Interviewer: The starting design is an antibody Fv against phospholipase A2 from a teleost fish.

Target: MNTCVTVFFLAVGLSVVHSLDYRALHQFRAMILCMKPDSWPALDYADYGCYCGLGGSGNPVDELDRCCQVHDQCYSDAMQHPECWPILDNPYTEIYDYTCDEANKKLTCTSSNDECEMFICECDRKAAECFGISTWHPEHEHLPSDRCQ

Starting design: VH: DVQLQESGPSLVKPSQTLSLTCSVTGDSITQKYWSWIRKFPGNRLEYMGYVGPSERTNYNPSLKSRISITRDTSKNQYYLDLNSVTTEDTATYYCANFSLKYWGQGTLVTVSA VL: DIVLTQSPATLSVTPGNSVSLSCRASQSVYQFLHWYQQKSHESPRLLIKYISQRESGIPSRFRGRGRGTRFRLSINSVETEDFGMYFCQQSHTPLSTFGGGTKLEIK

Modelled complex:
Amino acid sequence: MNTCVTVFFLAVGLSVVHSLDYRALHQFRAMILCMKPDSWPALDYADYGCYCGLGGSGNPVDELDRCCQVHDQCYSDAMQHPECWPILDNPYTEIYDYTCDEANKKLTCTSSNDECEMFICECDRKAAECFGISTWHPEHEHLPSDRCQ
Amino acid sequence: DVQLQESGPSLVKPSQTLSLTCSVTGDSITQKYWSWIRKFPGNRLEYMGYVGPSERTNYNPSLKSRISITRDTSKNQYYLDLNSVTTEDTATYYCANFSLKYWGQGTLVTVSA
Amino acid sequence: DIVLTQSPATLSVTPGNSVSLSCRASQSVYQFLHWYQQKSHESPRLLIKYISQRESGIPSRFRGRGRGTRFRLSINSVETEDFGMYFCQQSHTPLSTFGGGTKLEIK
């Protein structure tokens, strides 16, 4: 996992668990809350399966874990474009623009986003909507790392 | 629609334990976080704490040594226990979902000798 | 602990006039600021979530705005059913906190 994706996941976990004040990470948290308003994303997704939270290896153990694997890859793909690095490395700014239709469980990345912002917004939107339709399994929280080979 | 209903005694003596039940209908409590809030005379609201998946809890520090929030997923209920109450614990107690959109009707608990 | 300070404590208004209620946070709560109405002998009712998103069924005369540490709830053309208590609430931290409330009463 490259430095930007690792910092993002650590910051999301650290922000929610340790109350870090990163605007972009709070956008992804708010997207998840649009889909699952009674969840606590930093606790629920900080150490789940093989891909949700820190690190990522092996086969996903369930559908939710696969959502996280895809999200990790989506951020890794964004890092292939150095022009997007300033957006990904800026923890104190709003990264993108989106809307939440909570009644219909629909997130929309708006046309006001530039190409990099749209790419990152779409990574987060797809993951949040994927989380919204995936079952959270207690036995996959804090999964031993030897299960991720 | 989610509905929550508090039940329990309306009068508790000082030094006793206040025990309340929240019954939830219209949704399963198993994979979500659930809250207790109270409103004092004078209209001050206090978030007391929550219980969530894997029995995770977090409690207002002002109550931490006296409060316990538990759940029974087979009954779709969760519970508040507040130990060693004083007259300062007289309040209306509400259960609510974590986003604080759905609230019970509230139950007034008076602590007096 | 994040302290939410609401002002004024009491606001007297003639129905038909507009009002604005203030909520100030002791540190940034980002978008995680919400507004509630509570009438006598009722449970709190969610009005506005995430600064400005009206909850389903809330009239358009209720509008929220703000950023970071400073937030306002506006009620355009106050109606008689709007009188009661108004609270702000933050959900940025694991344990929520509430403001001290503003009582909206008939002038």

Numbering each chain sequentially, how does the antibody sit?

Designer: Its heavy chain covers target P37 to D44, plus W136 and E141. Its light chain mainly meets target H26, R29 and W40. Every structure and outcome here is computed, with no binding measurements involved.

Interviewer: What happens with light-chain F32->M and P94->R?

Designer: F32 lies against target H26 and R29, and P94 against target W40. Predicted affinity is far lower, so the starting design remains the current lead. The mutant cannot be placed reliably, leaving no contacts to explain why.

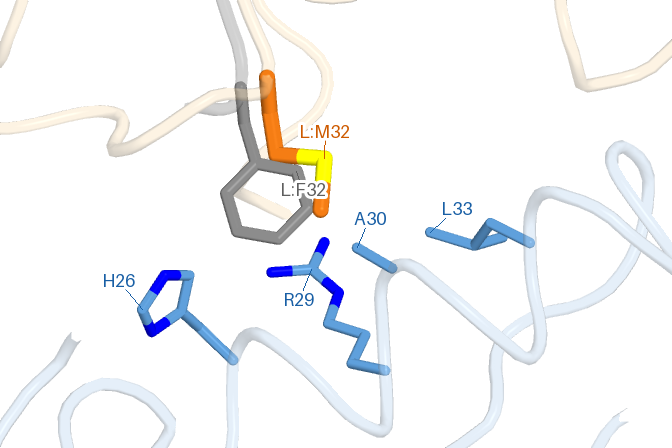
Light-chain F32->M, with the old side chain gray, the new orange, and target H26, R29, A30 and L33 blue. Throughout, dashed lines are the polar contacts of just the one model drawn; the text follows the consensus of the predictions, so the two can differ.

Interviewer: And heavy-chain P53->M with F98->R?

Designer: P53 touches target W136, while F98 spans target D38, S39 and W40. This mutant comes out ahead in the prediction and becomes the current lead. M53 adds contact with target D44, and R98 keeps D38 and W40. Methionine's reach or arginine's charge near D38 may help.

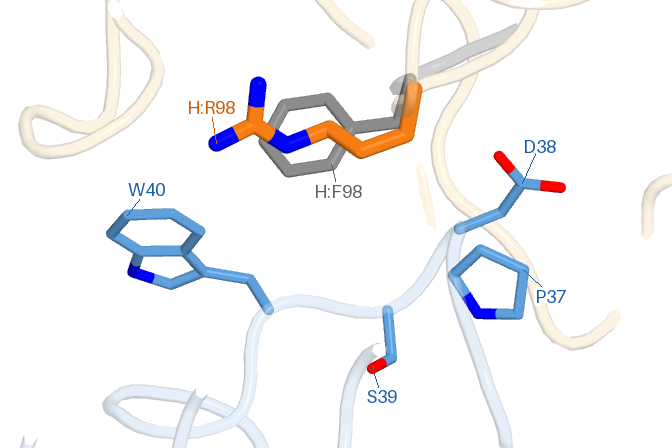
Heavy-chain F98->R beside target P37, D38, S39 and W40.

Interviewer: What about heavy-chain Y33->F and R56->Q?

Designer: Y33 rests on target S39 and W40 and hydrogen-bonds to D44 and the D38 backbone. R56 forms salt bridges with target D44 and E141. Predicted affinity drops sharply, and no trustworthy binding geometry emerges. Removing both hydroxyl and charge plausibly deprives D44 of partners.

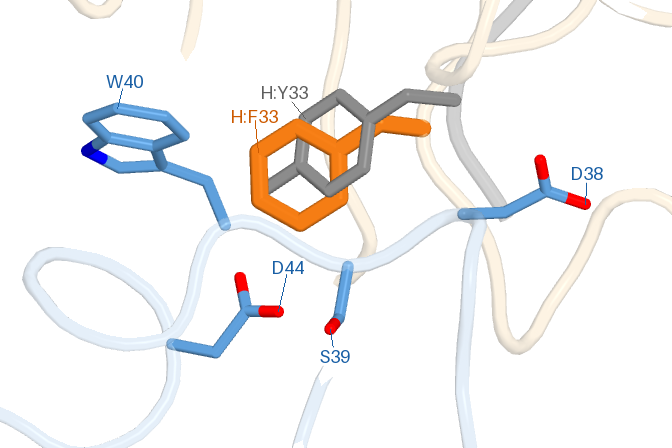
Heavy-chain Y33->F with target D38, S39, W40 and D44.

Interviewer: How do light-chain Q31->M and S91->D fare?

Designer: In the current lead, Q31 contacts target H26 and A30, and S91 grazes target W40. Predicted affinity is much higher, and both changes are kept. M31 touches H26, D91's backbone hydrogen-bonds to target R29, and heavy-chain K32 gains a salt bridge to target D38. An acid near R29 may be favorable, though neither change is isolated.

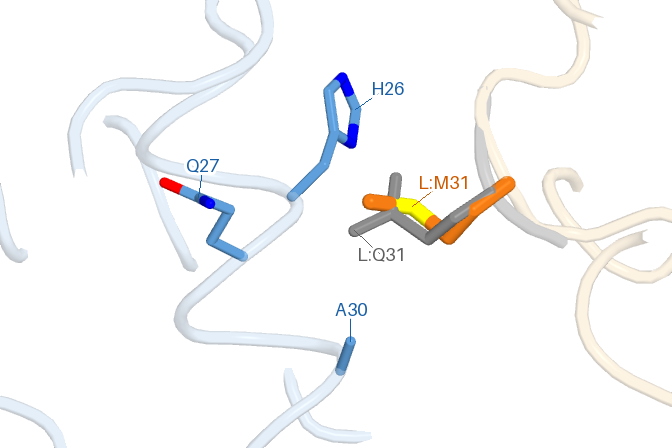
Light-chain Q31->M near target H26, Q27 and A30.

Interviewer: Take heavy-chain K32->L with light-chain Y50->F.

Designer: K32 makes that bridge to D38, and Y50 only brushes target L33. The pair falls far behind in the prediction. F50 settles against L33 and L32 still touches D38, but leucine cannot pair with its charge, which is the likely cost.

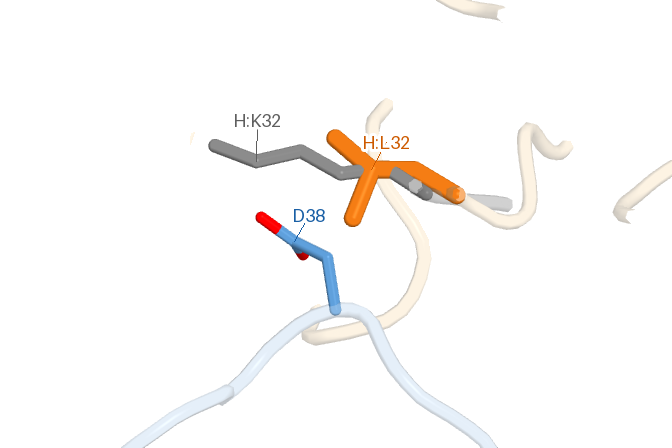
Heavy-chain K32->L next to target D38.

Interviewer: What of heavy-chain Q31->L and Y33->M?

Designer: Q31 hydrogen-bonds to the backbone of target W136, and Y33 to target D44. Predicted affinity is much lower. Both bonds disappear, and target D38 loses its salt bridge and a hydrogen bond from heavy-chain S99. These nonpolar replacements seem to loosen a wider polar network.

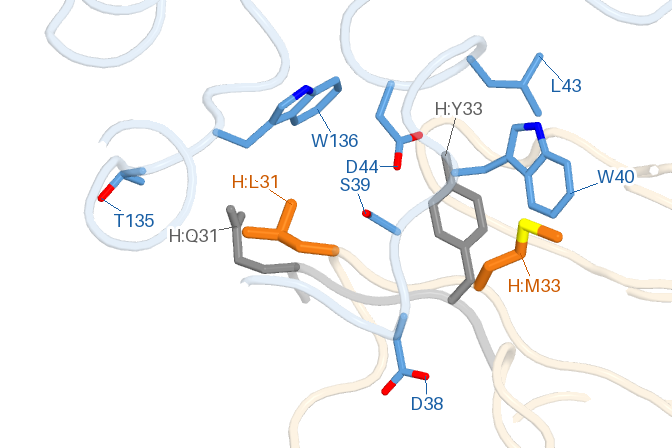
Heavy-chain Y33->M and Q31->L among target residues including D38, W40, D44 and W136.

Interviewer: And heavy-chain M53->W with light-chain Q27->L?

Designer: M53 sits against target D44 and W136, while Q27 has no lasting contact. The prediction puts this mutant far behind. W53 keeps the same neighbors and L27 stays uninvolved, but heavy-chain S99 loses target P37 and a bond to D38, and heavy-chain R56 leaves target L43. The bulky indole may shift the fit.

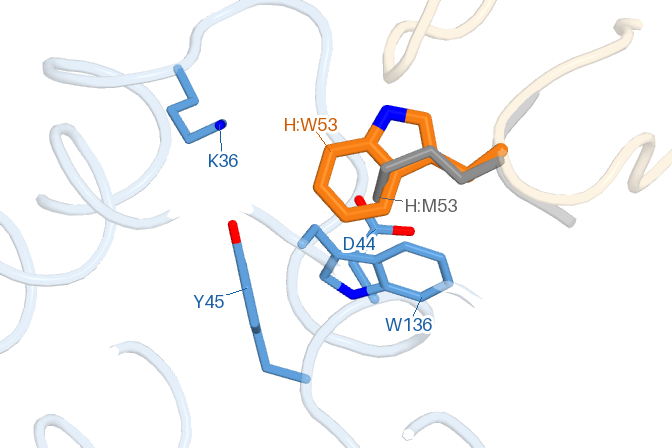
Heavy-chain M53->W with target K36, D44, Y45 and W136.

Interviewer: How about heavy-chain S54->T and light-chain T93->D?

Designer: S54 touches target W136 and hydrogen-bonds to E141, and T93 skims target W40. Predicted affinity is essentially unchanged, so the current lead stays. T54 keeps W136 without the bond, and D93 remains peripheral. That bond may matter little, unless the changes offset each other.

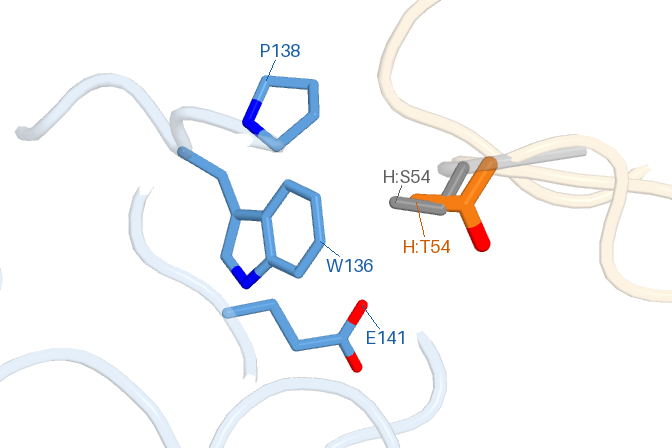
Heavy-chain S54->T beside target W136, P138 and E141.

Interviewer: What do heavy-chain Y33->D and R56->Y do?

Designer: Both existing residues engage target D44, and R56 also pairs with target E141. The result is far lower predicted affinity. D33 keeps the backbone bond to target D38 but puts negative charge beside D44, while Y56 retains only target L43. Repulsion probably compounds the loss of the salt bridges.

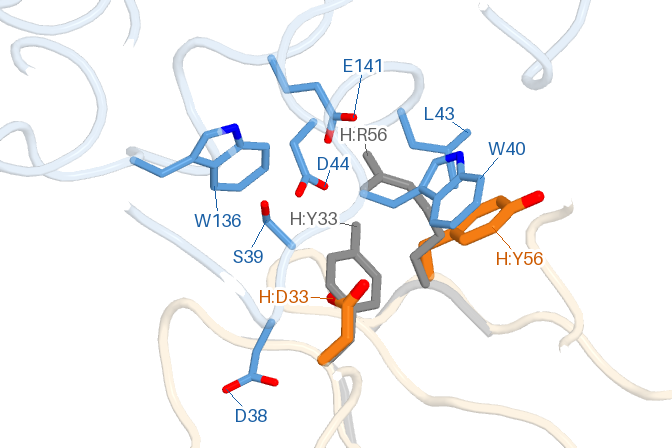
Heavy-chain Y33->D and R56->Y among target residues including D38, L43, D44 and E141.

Interviewer: Consider heavy-chain Y33->W with light-chain F32->Y.

Designer: Y33 lies against target S39, W40 and D44, and F32 against target H26 and R29. This one comes out behind in the prediction. W33 still bonds to D44, but its ring leans on target L43 instead. Y32 bonds to the H26 backbone, while light-chain H92 loses its backbone bond to R29. The larger side chains may disturb their neighbors.

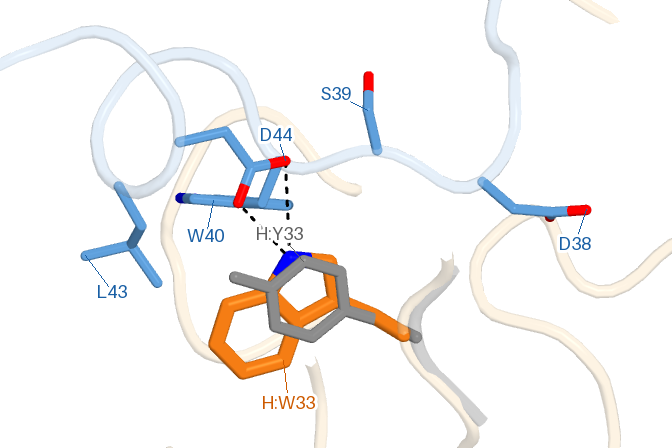
Heavy-chain Y33->W with target D38, S39, W40, L43 and D44.

Interviewer: And heavy-chain R56->H with light-chain P94->E?

Designer: R56 touches target L43 and bridges to D44 and E141, and P94 rests on target W40. Predicted affinity is higher, making this the current lead. H56 hydrogen-bonds to E141, E94 contacts W40 and L43, and heavy-chain Y33 also reaches L43. Better packing there might outweigh the lost salt bridges, but the contacts don't settle it.

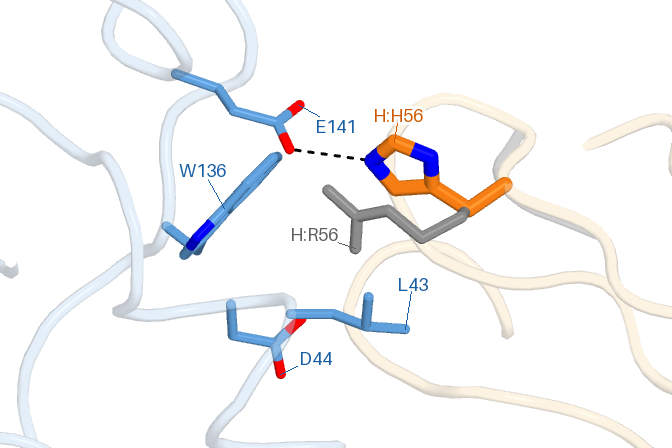
Heavy-chain R56->H near target L43, D44, W136 and E141.

Interviewer: What about heavy-chain Y33->L and light-chain Y30->G?

Designer: Y33 now covers target S39, W40, L43 and D44, and Y30 touches target H26. In the prediction, the mutant trails. L33 keeps only S39 and the backbone bond to target D38, and G30 makes no persistent contact. Losing both rings probably leaves the surface less well covered.

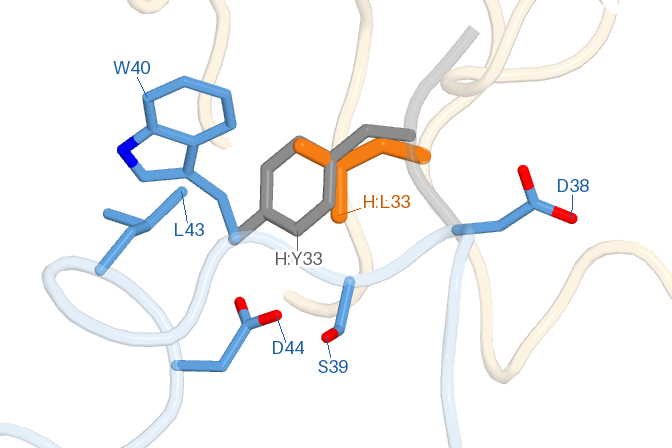
Heavy-chain Y33->L with target D38, S39, W40, L43 and D44.

Interviewer: How do heavy-chain R98->K and S99->T compare?

Designer: R98 hydrogen-bonds to the backbone of target P37 and S39, and S99's hydroxyl to target D38. Predicted affinity goes down. K98 and T99 keep their own backbone bonds to D38, but those side-chain bonds vanish. The site seems sensitive to geometry, since charge and hydroxyl are both preserved.

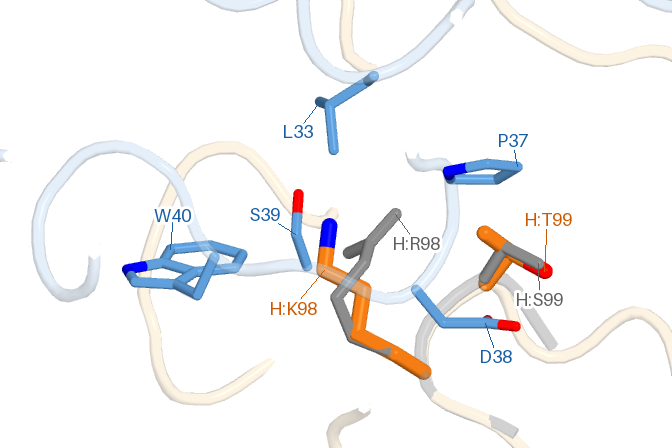
Heavy-chain R98->K and S99->T beside target L33, P37, D38, S39 and W40.

Interviewer: And heavy-chain H56->R with S99->N?

Designer: H56 bonds to target E141, while S99 touches target P37 and bonds to D38. The pair comes out behind in the prediction. R56 regains its salt bridges, but N99 hardly meets the target, and heavy-chain R98 loses its backbone bond to D38. Disruption around D38 is the likeliest explanation.

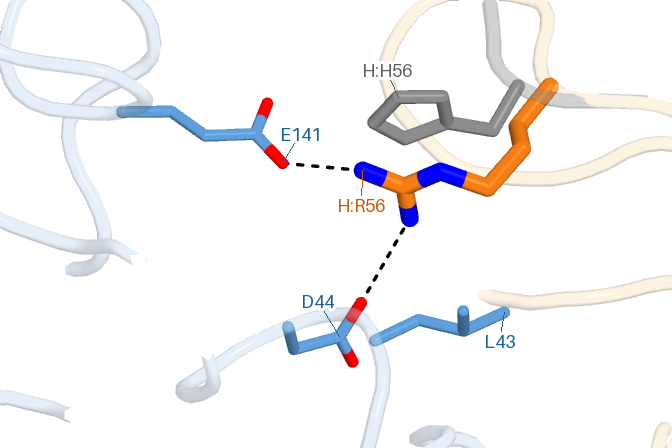
Heavy-chain H56->R near target L43, D44 and E141.

Interviewer: Which design is best overall?

Designer: The one carrying heavy-chain P53->M, R56->H and F98->R with light-chain Q31->M, S91->D and P94->E. Its predicted affinity is far higher than the starting design's, and its interface is modelled with confidence.

Final design: VH: DVQLQESGPSLVKPSQTLSLTCSVTGDSITQKYWSWIRKFPGNRLEYMGYVGMSEHTNYNPSLKSRISITRDTSKNQYYLDLNSVTTEDTATYYCANRSLKYWGQGTLVTVSA VL: DIVLTQSPATLSVTPGNSVSLSCRASQSVYMFLHWYQQKSHESPRLLIKYISQRESGIPSRFRGRGRGTRFRLSINSVETEDFGMYFCQQDHTELSTFGGGTKLEIK

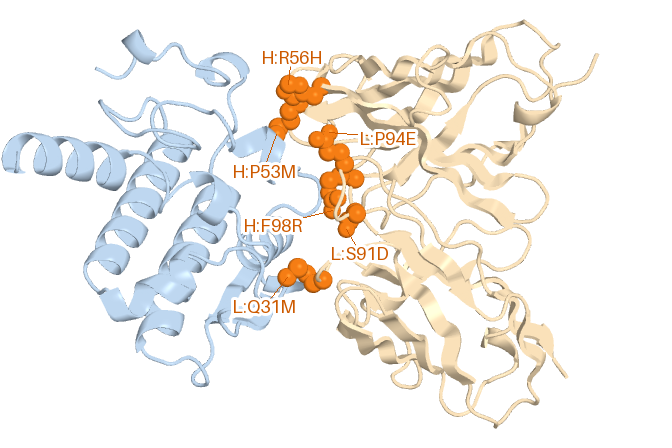
The whole final complex, target pale blue and binder pale orange, with side chains that differ from the start as orange spheres.

Interviewer: So what does this target want from a binder?

Designer: The changes come in pairs, so individual preferences are inferences. The predictions favor surrounding target D38 and its loop with polar heavy-chain partners: positive K32, hydrogen-bonding N97 and R98, and small S99. They favor tyrosine at heavy-chain 33, with its ring on target W40 and its hydroxyl at D44. Every mutant replacing it falls behind. Around target W136 and E141, they favor flexible methionine at heavy-chain 53 and hydrogen-bonding side chains at heavy-chain 31 and 56, with no salt bridge needed at 56.

On the light chain, they favor aromatic Y30 and F32 with M31 against target H26, D91 and H92 offering their backbones to target R29, and E94 along target W40 and L43. They argue against an acid facing target D44, a bulky ring at heavy-chain 53, and even conservative swaps that cost the D38 loop its hydrogen bonds.